The starting design is an 80-residue minibinder modelled against hypoxanthine phosphoribosyltransferase from Rhabditida.

Starting binder: MEEVLKIMKKLAKHPKIKVEKSEGKYMTVFFIMYDGNTGAILQVKKDEMYLASENQGRKKVKDEKELVELLREEFKEPLS

Target: IFYIIPFELDSFQIPNCYYDDLSSVIIPEGFIKDRVKRLSQEIFAETGDQPLVMLCILKGSFRFFTTLVGELTIARASCSESLTVDFIRIRSYVNTEQSAGIEILGLSSLDELKGKNILIVEDIIDSGRTISKLVSTLNDIGVKKIWTAVLLSKRVTRLEKVMEDFVAFDIPNKFVVGYGLDYNQKFRDLNHICLVNQKGIEKYML

Predicted structure:
């Protein structure tokens, strides 16, 4: 279990426009980078030199994804060319003949994934409903193996087991921003995972 | 590769764009980050280039001219 202790903002480089919107830094950028280095070694140990397709789930995952791709490219030195990267978006369908489900956007063809080893990369998992539906959809397509890598796993009660094969940080159920996690397109250039205070929530609420 | 490096150097001159690089034995990866949380990833292999971007997905890139065109479309700001 990782214990996350909030840090005062004063010790960190925070963009001036956000200073009054944040209560604390809970995961500094340096911790994230070091943890991702270790996580990439764990992923390489599990996946080996097999071809691997990394799928970044838009929206907040980009920073985590780029850091992980960079470290995994290094870790797979002798087989780095077998690493494929792509982005996907997920849209829930309702009121269709195919009933409620998901639509995967961003790939030219889902058939490209058939028989492939997949690493799904997600920034934060609360309930895990979206990632579970994605895993089910990919299995129906006939992929070879699915792993999931998550930057932040929230401590919440879950009705079903959620696939979290590689978790960087286990955090309390709090509203966080930074390192690619935005709130209504704000905090994009925040490098640390931070708690947003009530003033910040109300200031940027749409 | 030399032309790709020139393109990345020019791109990094934009104040909101940061370019980072990771080198494996058989592949070099460029991370093109725009405004902190969006961007593109360019994989450069021996004979192939692939650009993965948020709005255009993953594309095999024929040459450096097409790379510049795809980058302009993705980021919508003039490269100058």
């Amino acid at each position: 279990i990782f214990y996350i202790i909030p840090f005062e903002l004063d010790s960190f480089q925070i963009p001036n426009c956000y200073y009054d919107d944040l209560s604390s830094v809970i995961i500094p950028e340096g911790f994230i980078k070091d943890r991702v280095k270790r996580l990439s070694q764990e992923i390489f140990a599990e996946t080996g030199d097999q071809p691997l397709v990394m799928l970044c789930i838009l929206k907040g995952s980009f920073r985590f994804f780029t850091t992980l791709v960079g470290e995994l490219t290094i870790a797979r030195a002798s087989c780095s060319e077998s690493l494929t990267v792509d982005f996907i978006r997920i849209r829930s369908y309702v009121n269709t003949e195919q009933s409620a489900g998901i639509e995967i956007l961003g790939l030219s063809s889902l058939d490209e994934l058939k028989g492939k080893n997949i690493l799904i990369v997600e920034d934060i998992i609360d309930s895990g409903r979206t990632i579970s539906k994605l895993v089910s959809t990919l299995n129906d397509i006939g992929v070879k193996k699915i792993w999931t890598a998550v930057l932040l796993s929230k401590r919440v009660t879950r009705l079903e087991k959620v696939m979290e094969d590689f978790v960087a940080f286990d955090i309390p159920n709090k509203f966080v921003v930074g390192y690619g996690l935005d709130y209504n397109q704000k905090f994009r250039d925040l490098n640390h995972i931070c708690l947003v205070n009530q003033k910040g929530i109300e200031k940027y609420m749409l | 590769m030399e032309e790709v490096l020139k393109i990345m150097k020019k791109l990094a001159k934009h104040p909101k764009i940061k370019v980072e690089k990771s080198e494996g034995k058989y592949m070099t990866v460029f991370f093109i980050m725009y405004d902190g949380n969006t961007g593109a990833i360019l994989q450069v292999k021996k004979d192939e280039m692939y650009l993965a971007s948020e709005n255009q997905g993953r594309k095999k890139v024929k040459d450096e001219k097409e790379l510049v065109e795809l980058l302009r479309e993705e980021f919508k700001e003039p490269l100058s």

The binder lays its strands across a target helix and the strand beside it. Binder V29, F31 and M33 cover the helix from F62 to T73, while binder I41, Q43, A52 and R58 meet the strand from L83 to F87. A binder loop, K25 to M27, follows target A77 to E81.

All structures and binding effects here, however plausible, are computed rather than measured. Each candidate is compared with the template, the best design so far.

## Candidate 1

Binder F31 rests on target T66, V69 and G70, and Q43 hydrogen-bonds to the backbone of target L83. Binder G36 grazes target R63 and R188, and S53 grazes target F87. True or false: F31Y+G36K+Q43W+S53W strengthens predicted binding.

Result: False; predicted binding gets far weaker, with no reliable placement on the target. Four larger side chains may crowd the interface, but none can be singled out.

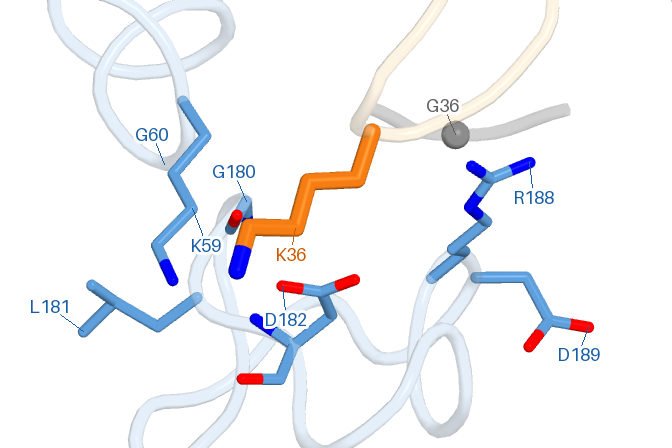
G36K near target K59, R188 and D189, with the candidate laid onto the template's pose; old side chains are gray, new ones orange and target residues blue. These views use one predicted model apiece and draw its polar contacts as dashes; a bond that most other predictions lack is treated as absent in the text.

## Candidate 2

Binder M27 lies against target S80 and E81, F31 against the target helix, A52 against target V85 and F87, and E54 against target L58. M27I+F31M+A52S+E54H: keep or toss, going by predicted binding?

Result: Keep; predicted binding improves, and this becomes the template. Binder S52 adds a hydrogen bond to the backbone of target V85, H54 stays on target L58, M31 covers target T66 and G70, and I27 only brushes target T73. Binder S22 also gains target T73 and I74. The new bond and the removal of a charge beside a leucine could both help, though the credit belongs to the set.

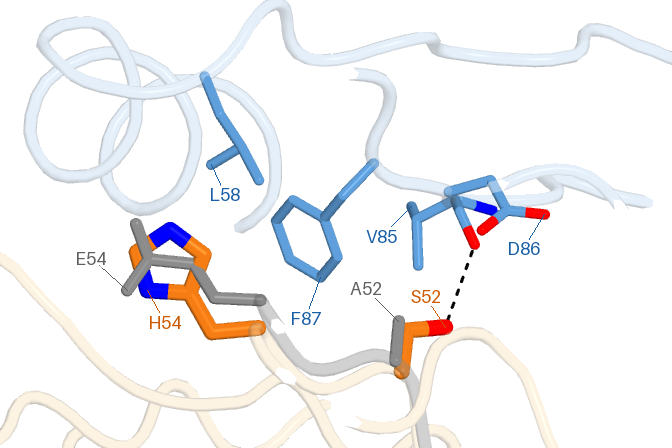
E54H and A52S with target L58, V85, D86 and F87.

## Candidate 3

Binder M31 sits on target T66 and G70. Binder G24 lightly touches target T73 and A77, as D35 does target R188 and A40 target F62. Is G24F+M31T+D35Y+A40I likely to make the binder stickier?

Result: No, likely far less sticky. No dependable pose emerges. Threonine may cover the helix poorly, or the three bulkier residues may not fit.

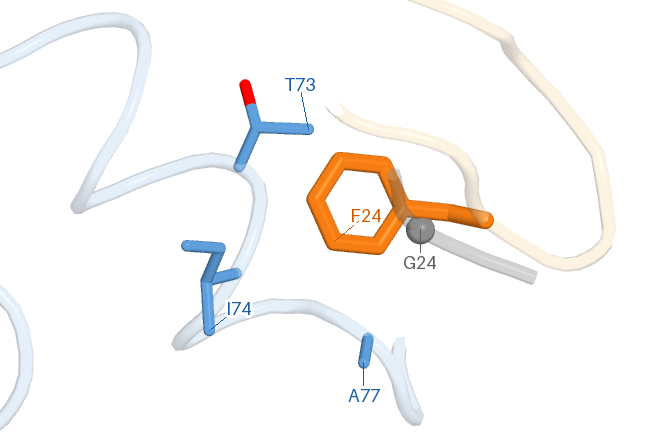
G24F beside target T73, I74 and A77.

## Candidate 4

Binder S22 hydrogen-bonds to the backbone of target G70 and contacts target T73 and I74. Binder E20, D35 and G39 skim target K33, R188 and F62, respectively. Say whether E20D+S22K+D35A+G39N raises predicted binding.

Result: It doesn't; it lowers it sharply, leaving the placement uncertain. Losing the serine's bond or filling the space at the glycine could contribute, but the edits are not separated here.

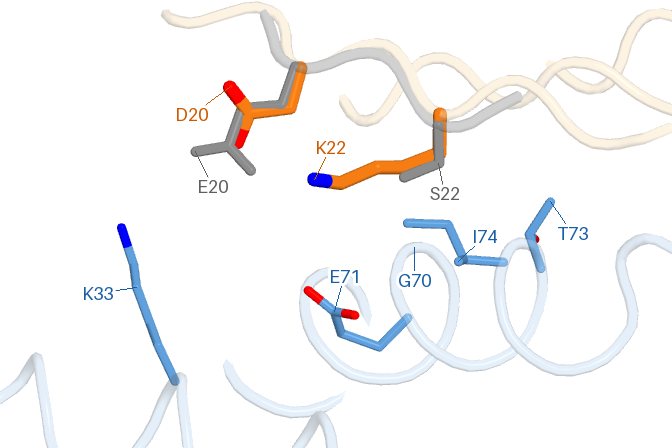
S22K and E20D, laid onto the template's pose, with target K33, G70, E71, T73 and I74.

## Candidate 5

Binder Q43 hydrogen-bonds to the backbone of target L83. Does Q43V make the modelled binder stickier?

Result: No, much less sticky in the prediction, with no trustworthy pose. Valine's side chain cannot make that bond, which this template may depend on.

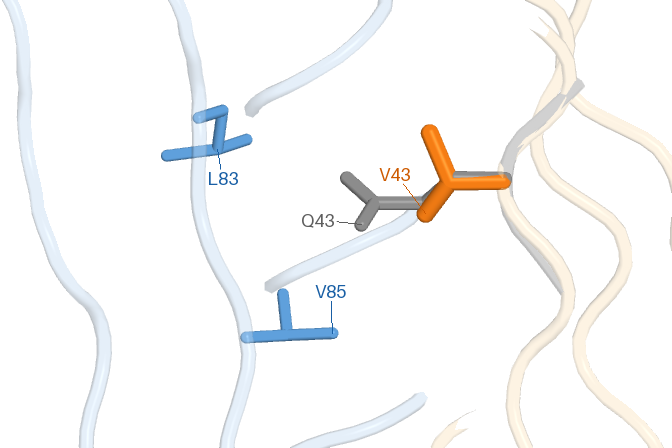
Q43V, laid onto the template's pose, beside target L83 and V85.

## Candidate 6

Isoleucine, somewhat longer than valine, now replaces the same binder glutamine at target L83. What consequence does Q43I have for predicted binding?

Result: Predicted binding becomes much weaker. The binder adopts another pose, with I43 against target F87. Extra nonpolar bulk apparently does not replace the hydrogen bond in this template.

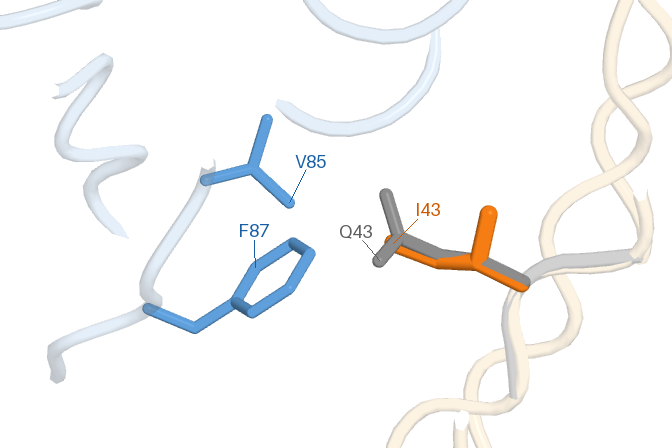
Q43I with target V85 and F87, the old binder laid onto the new pose.

## Candidate 7

Binder A40 makes only glancing contact with target F62. True or false: A40K strengthens predicted binding.

Result: False; predicted binding falls steeply, and the binder finds no convincing position. A long, charged side chain may suit neither this aromatic neighbourhood nor the binder's own fold.

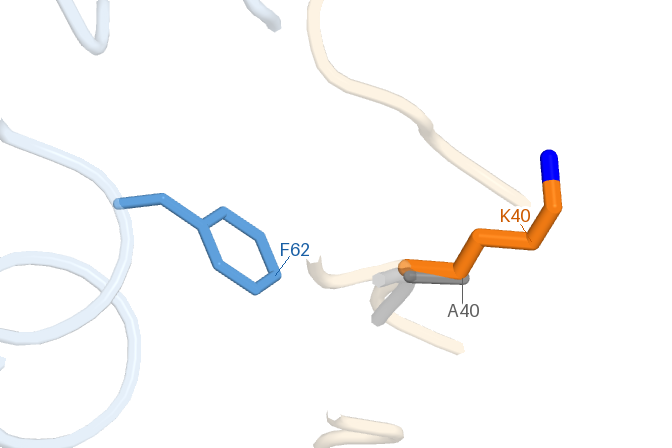
A40K near target F62, laid onto the template's pose.

## Candidate 8

Binder G39 also just reaches target F62. G39S: keep or toss, for predicted binding?

Result: Toss; predicted binding worsens greatly, with no credible pose. There may be no room for a side chain, or the binder's backbone may need glycine's flexibility.

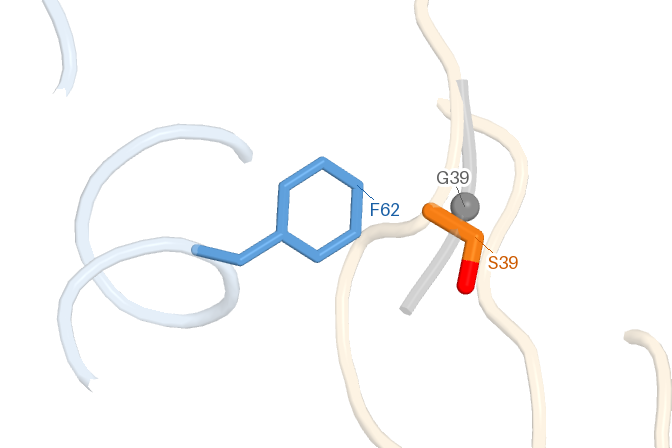
G39S near target F62, laid onto the template's pose.

## Candidate 9

Binder M33 nestles against target F62, R63 and T66. Is M33D likely to make the binder stickier?

Result: No, likely much less sticky. Binder D33 forms a salt bridge with target K59, but in a different pose. A short, charged group probably cannot stand in for methionine's nonpolar cover of the helix.

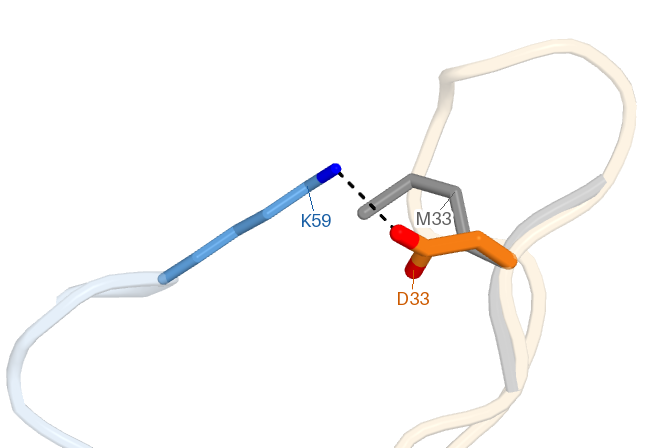
M33D with target K59, the old binder laid onto the new pose.

## Candidate 10

Binder H54 leans on target L58. Say whether H54Y raises predicted binding.

Result: It does, and the edit joins the template. Binder Y54 keeps target L58 and also reaches target F62. Its larger aromatic ring likely covers more of this hydrophobic patch.

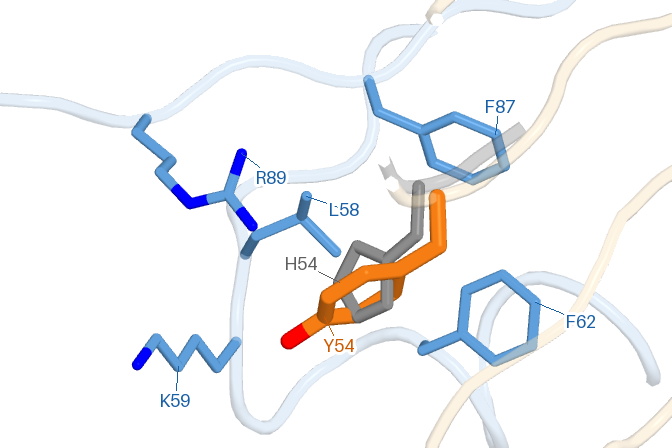
H54Y among target L58, K59, F62, F87 and R89.

## Candidate 11

With Y54 in place, binder Q43 bonds to the backbone of target L83 and touches target V85. Does Q43V make this binder stickier in the prediction?

Result: Yes, predicted to be stickier, so V43 is carried forward. It only brushes target L83 and V85, but binder R58 gains salt bridges with target D86 and E112, while binder I41 loses target T66.

The same edit is strongly unfavorable in candidate 5, and the two designs differ only at binder position 54. Tyrosine may anchor the pose well enough to make the glutamine's bond dispensable.

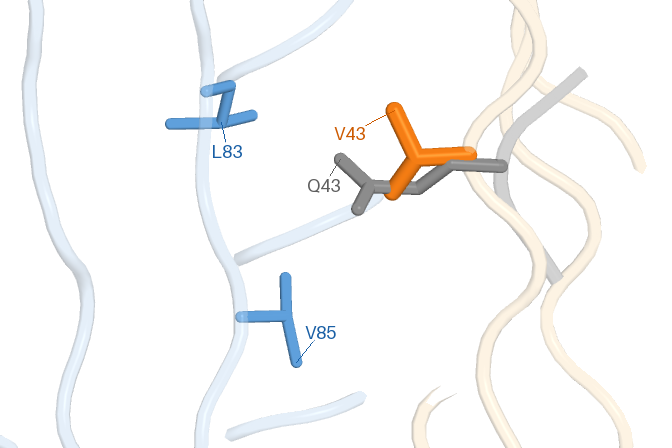
Q43V beside target L83 and V85.

## Candidate 12

Binder S22 bonds to the backbone of target G70 and lies against target T73 and I74. What consequence does S22R have for predicted binding?

Result: Essentially none; predicted binding is about the same, and the template keeps serine. Binder R22 still touches all those residues but trades the hydrogen bond for a salt bridge with target E71, and binder I41 regains target T66. The gains and the loss may cancel.

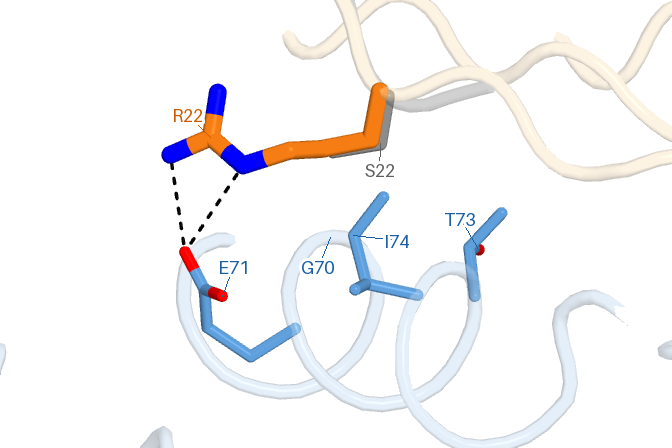
S22R with target G70, E71, T73 and I74.

## Candidate 13

Binder I41 spans target F65, V69, V85 and F87, joining helix and strand. True or false: I41P strengthens predicted binding.

Result: False; predicted binding gets far weaker. Binder P41 retains only target F87, and the pose shifts, moving binder S22 from target G70 to T66 and pairing binder E20 with target R63. Proline likely underfills the site and, lacking a backbone NH, disturbs its own strand.

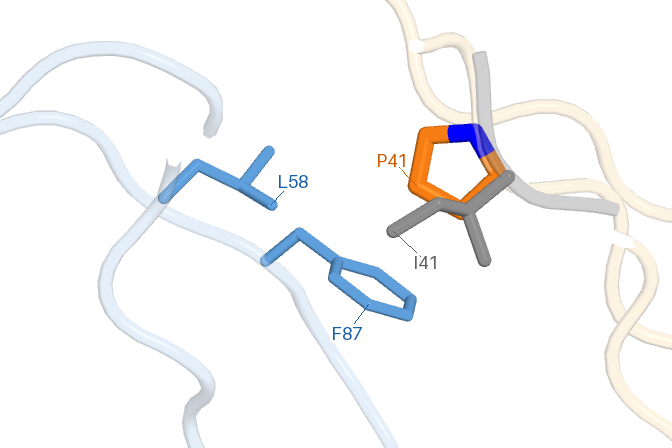
I41P with target L58 and F87, the old binder laid onto the new pose.

## Candidate 14

Binder G39 still sits at the edge of target F62. G39A: keep or toss, on predicted binding?

Result: Toss; predicted binding drops heavily. The binder docks differently, with A39 grazing target L105. Since serine and alanine each do harm alone, the trouble seems to be having any side chain here.

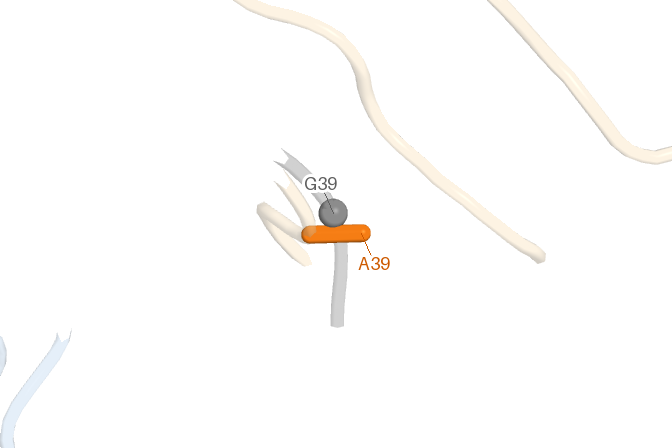
G39A with the old binder laid onto the new pose and no target residue close enough to draw.

## Candidate 15

Binder E23 has no lasting target contact, and K25 shares a backbone hydrogen bond with target A77. Binder I41 bridges the target's helix and strand, and Y54 covers target L58 and F62. Is E23R+K25R+I41V+Y54K likely to make the binder stickier?

Result: No, likely far less sticky, and the pose slips. Binder R23 skims target T66, R25 moves to target I74, V41 holds only target F87, and K54 makes no consistent contact. Binder R58 also loses its salt bridge to target E112. Thinner hydrophobic cover is a plausible cause, though no edit is isolated.

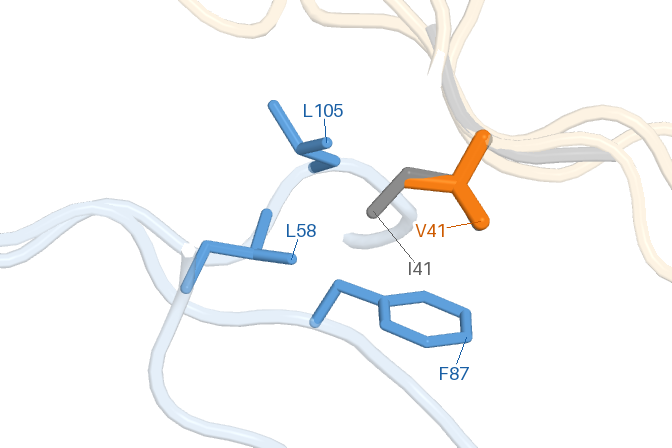
I41V with target L58, F87 and L105, the old binder laid onto the new pose.

## Candidate 16

Binder K25 meets target A77 backbone to backbone. Say whether K25V raises predicted binding.

Result: It doesn't; it lowers it greatly. Binder V25 lands on target I74 in a different pose. Valine could in principle make the same bond, so the contacts do not explain the loss; its branching may reshape the loop.

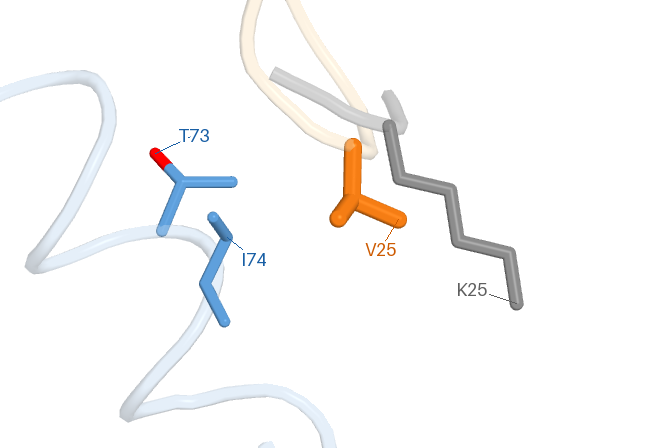
K25V with target T73 and I74, the old binder laid onto the new pose.

## Candidate 17

Binder S52 bonds to the backbone of target V85, and R58 pairs with target D86 and E112. Binder G24 just reaches target T73 and A77, and K45 target S80 and S82. Does G24D+K45R+S52V+R58V make the modelled binder stickier?

Result: No, far less sticky in the prediction, with no settled pose. The valines can supply neither the side-chain hydrogen bond nor the salt bridges, a likely cost, though the other edits may share the blame.

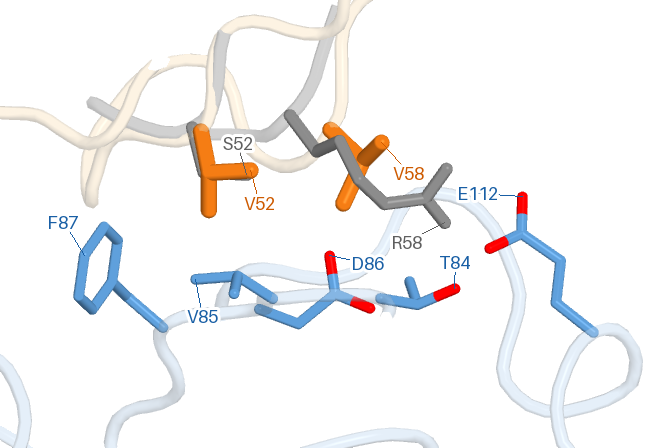
R58V and S52V, laid onto the template's pose, with target T84 to F87 and E112.

## Candidate 18

Binder S22 bonds to target G70, and N37 rests against target R188. Binder G24 grazes target T73 and A77, and I32 grazes target F62. What consequence does S22G+G24D+I32T+N37T have for predicted binding?

Result: Predicted binding becomes much weaker, and the placement is unreliable. Glycine gives up the serine's contacts, and aspartate may strain the loop, but the cause remains unresolved.

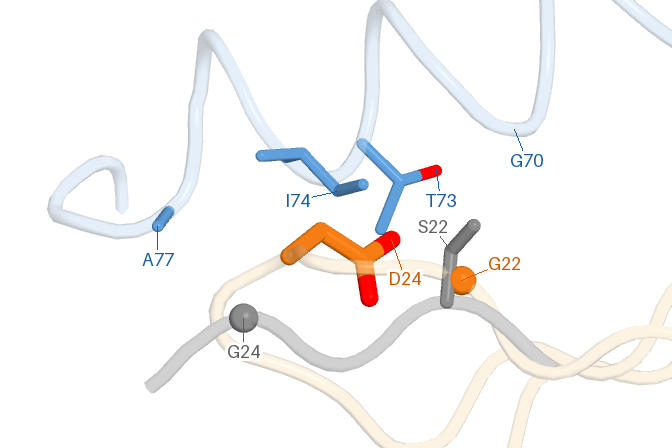
S22G and G24D, laid onto the template's pose, with target G70, T73, I74 and A77.

## What the target favors

The best design is candidate 11, carrying M27I+F31M+Q43V+A52S+E54Y. Its interface is modelled with confidence, and its predicted binding is far better than the starting design's.

Final binder: MEEVLKIMKKLAKHPKIKVEKSEGKYITVFMIMYDGNTGAILVVKKDEMYLSSYNQGRKKVKDEKELVELLREEFKEPLS

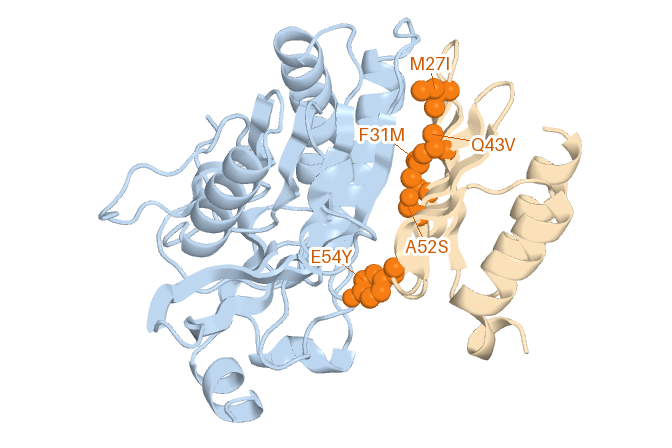
The final complex, with the target pale blue, the binder pale orange and side chains that differ from the start as orange spheres.

The predictions favor a hydrophobic centre: binder I41 between target F65, V69, V85 and F87, methionines at binder 31 and 33 along the helix, and tyrosine at binder 54 over target L58 and F62.

Around it they favor well-placed polar groups. Binder S52 bonds to the backbone of target V85 and R58 pairs with target D86 and E112, though neither is tested alone. Binder 22 accepts serine or arginine. Lysine stays at binder 25, whose backbone meets target A77, and valine at binder 43 helps only with Y54 present.

They disfavor adding a side chain at binder G39, lysine at 40, aspartate at 33, proline at 41 and valine at 25. Positions that hardly touch this target can still be among the least tolerant of change.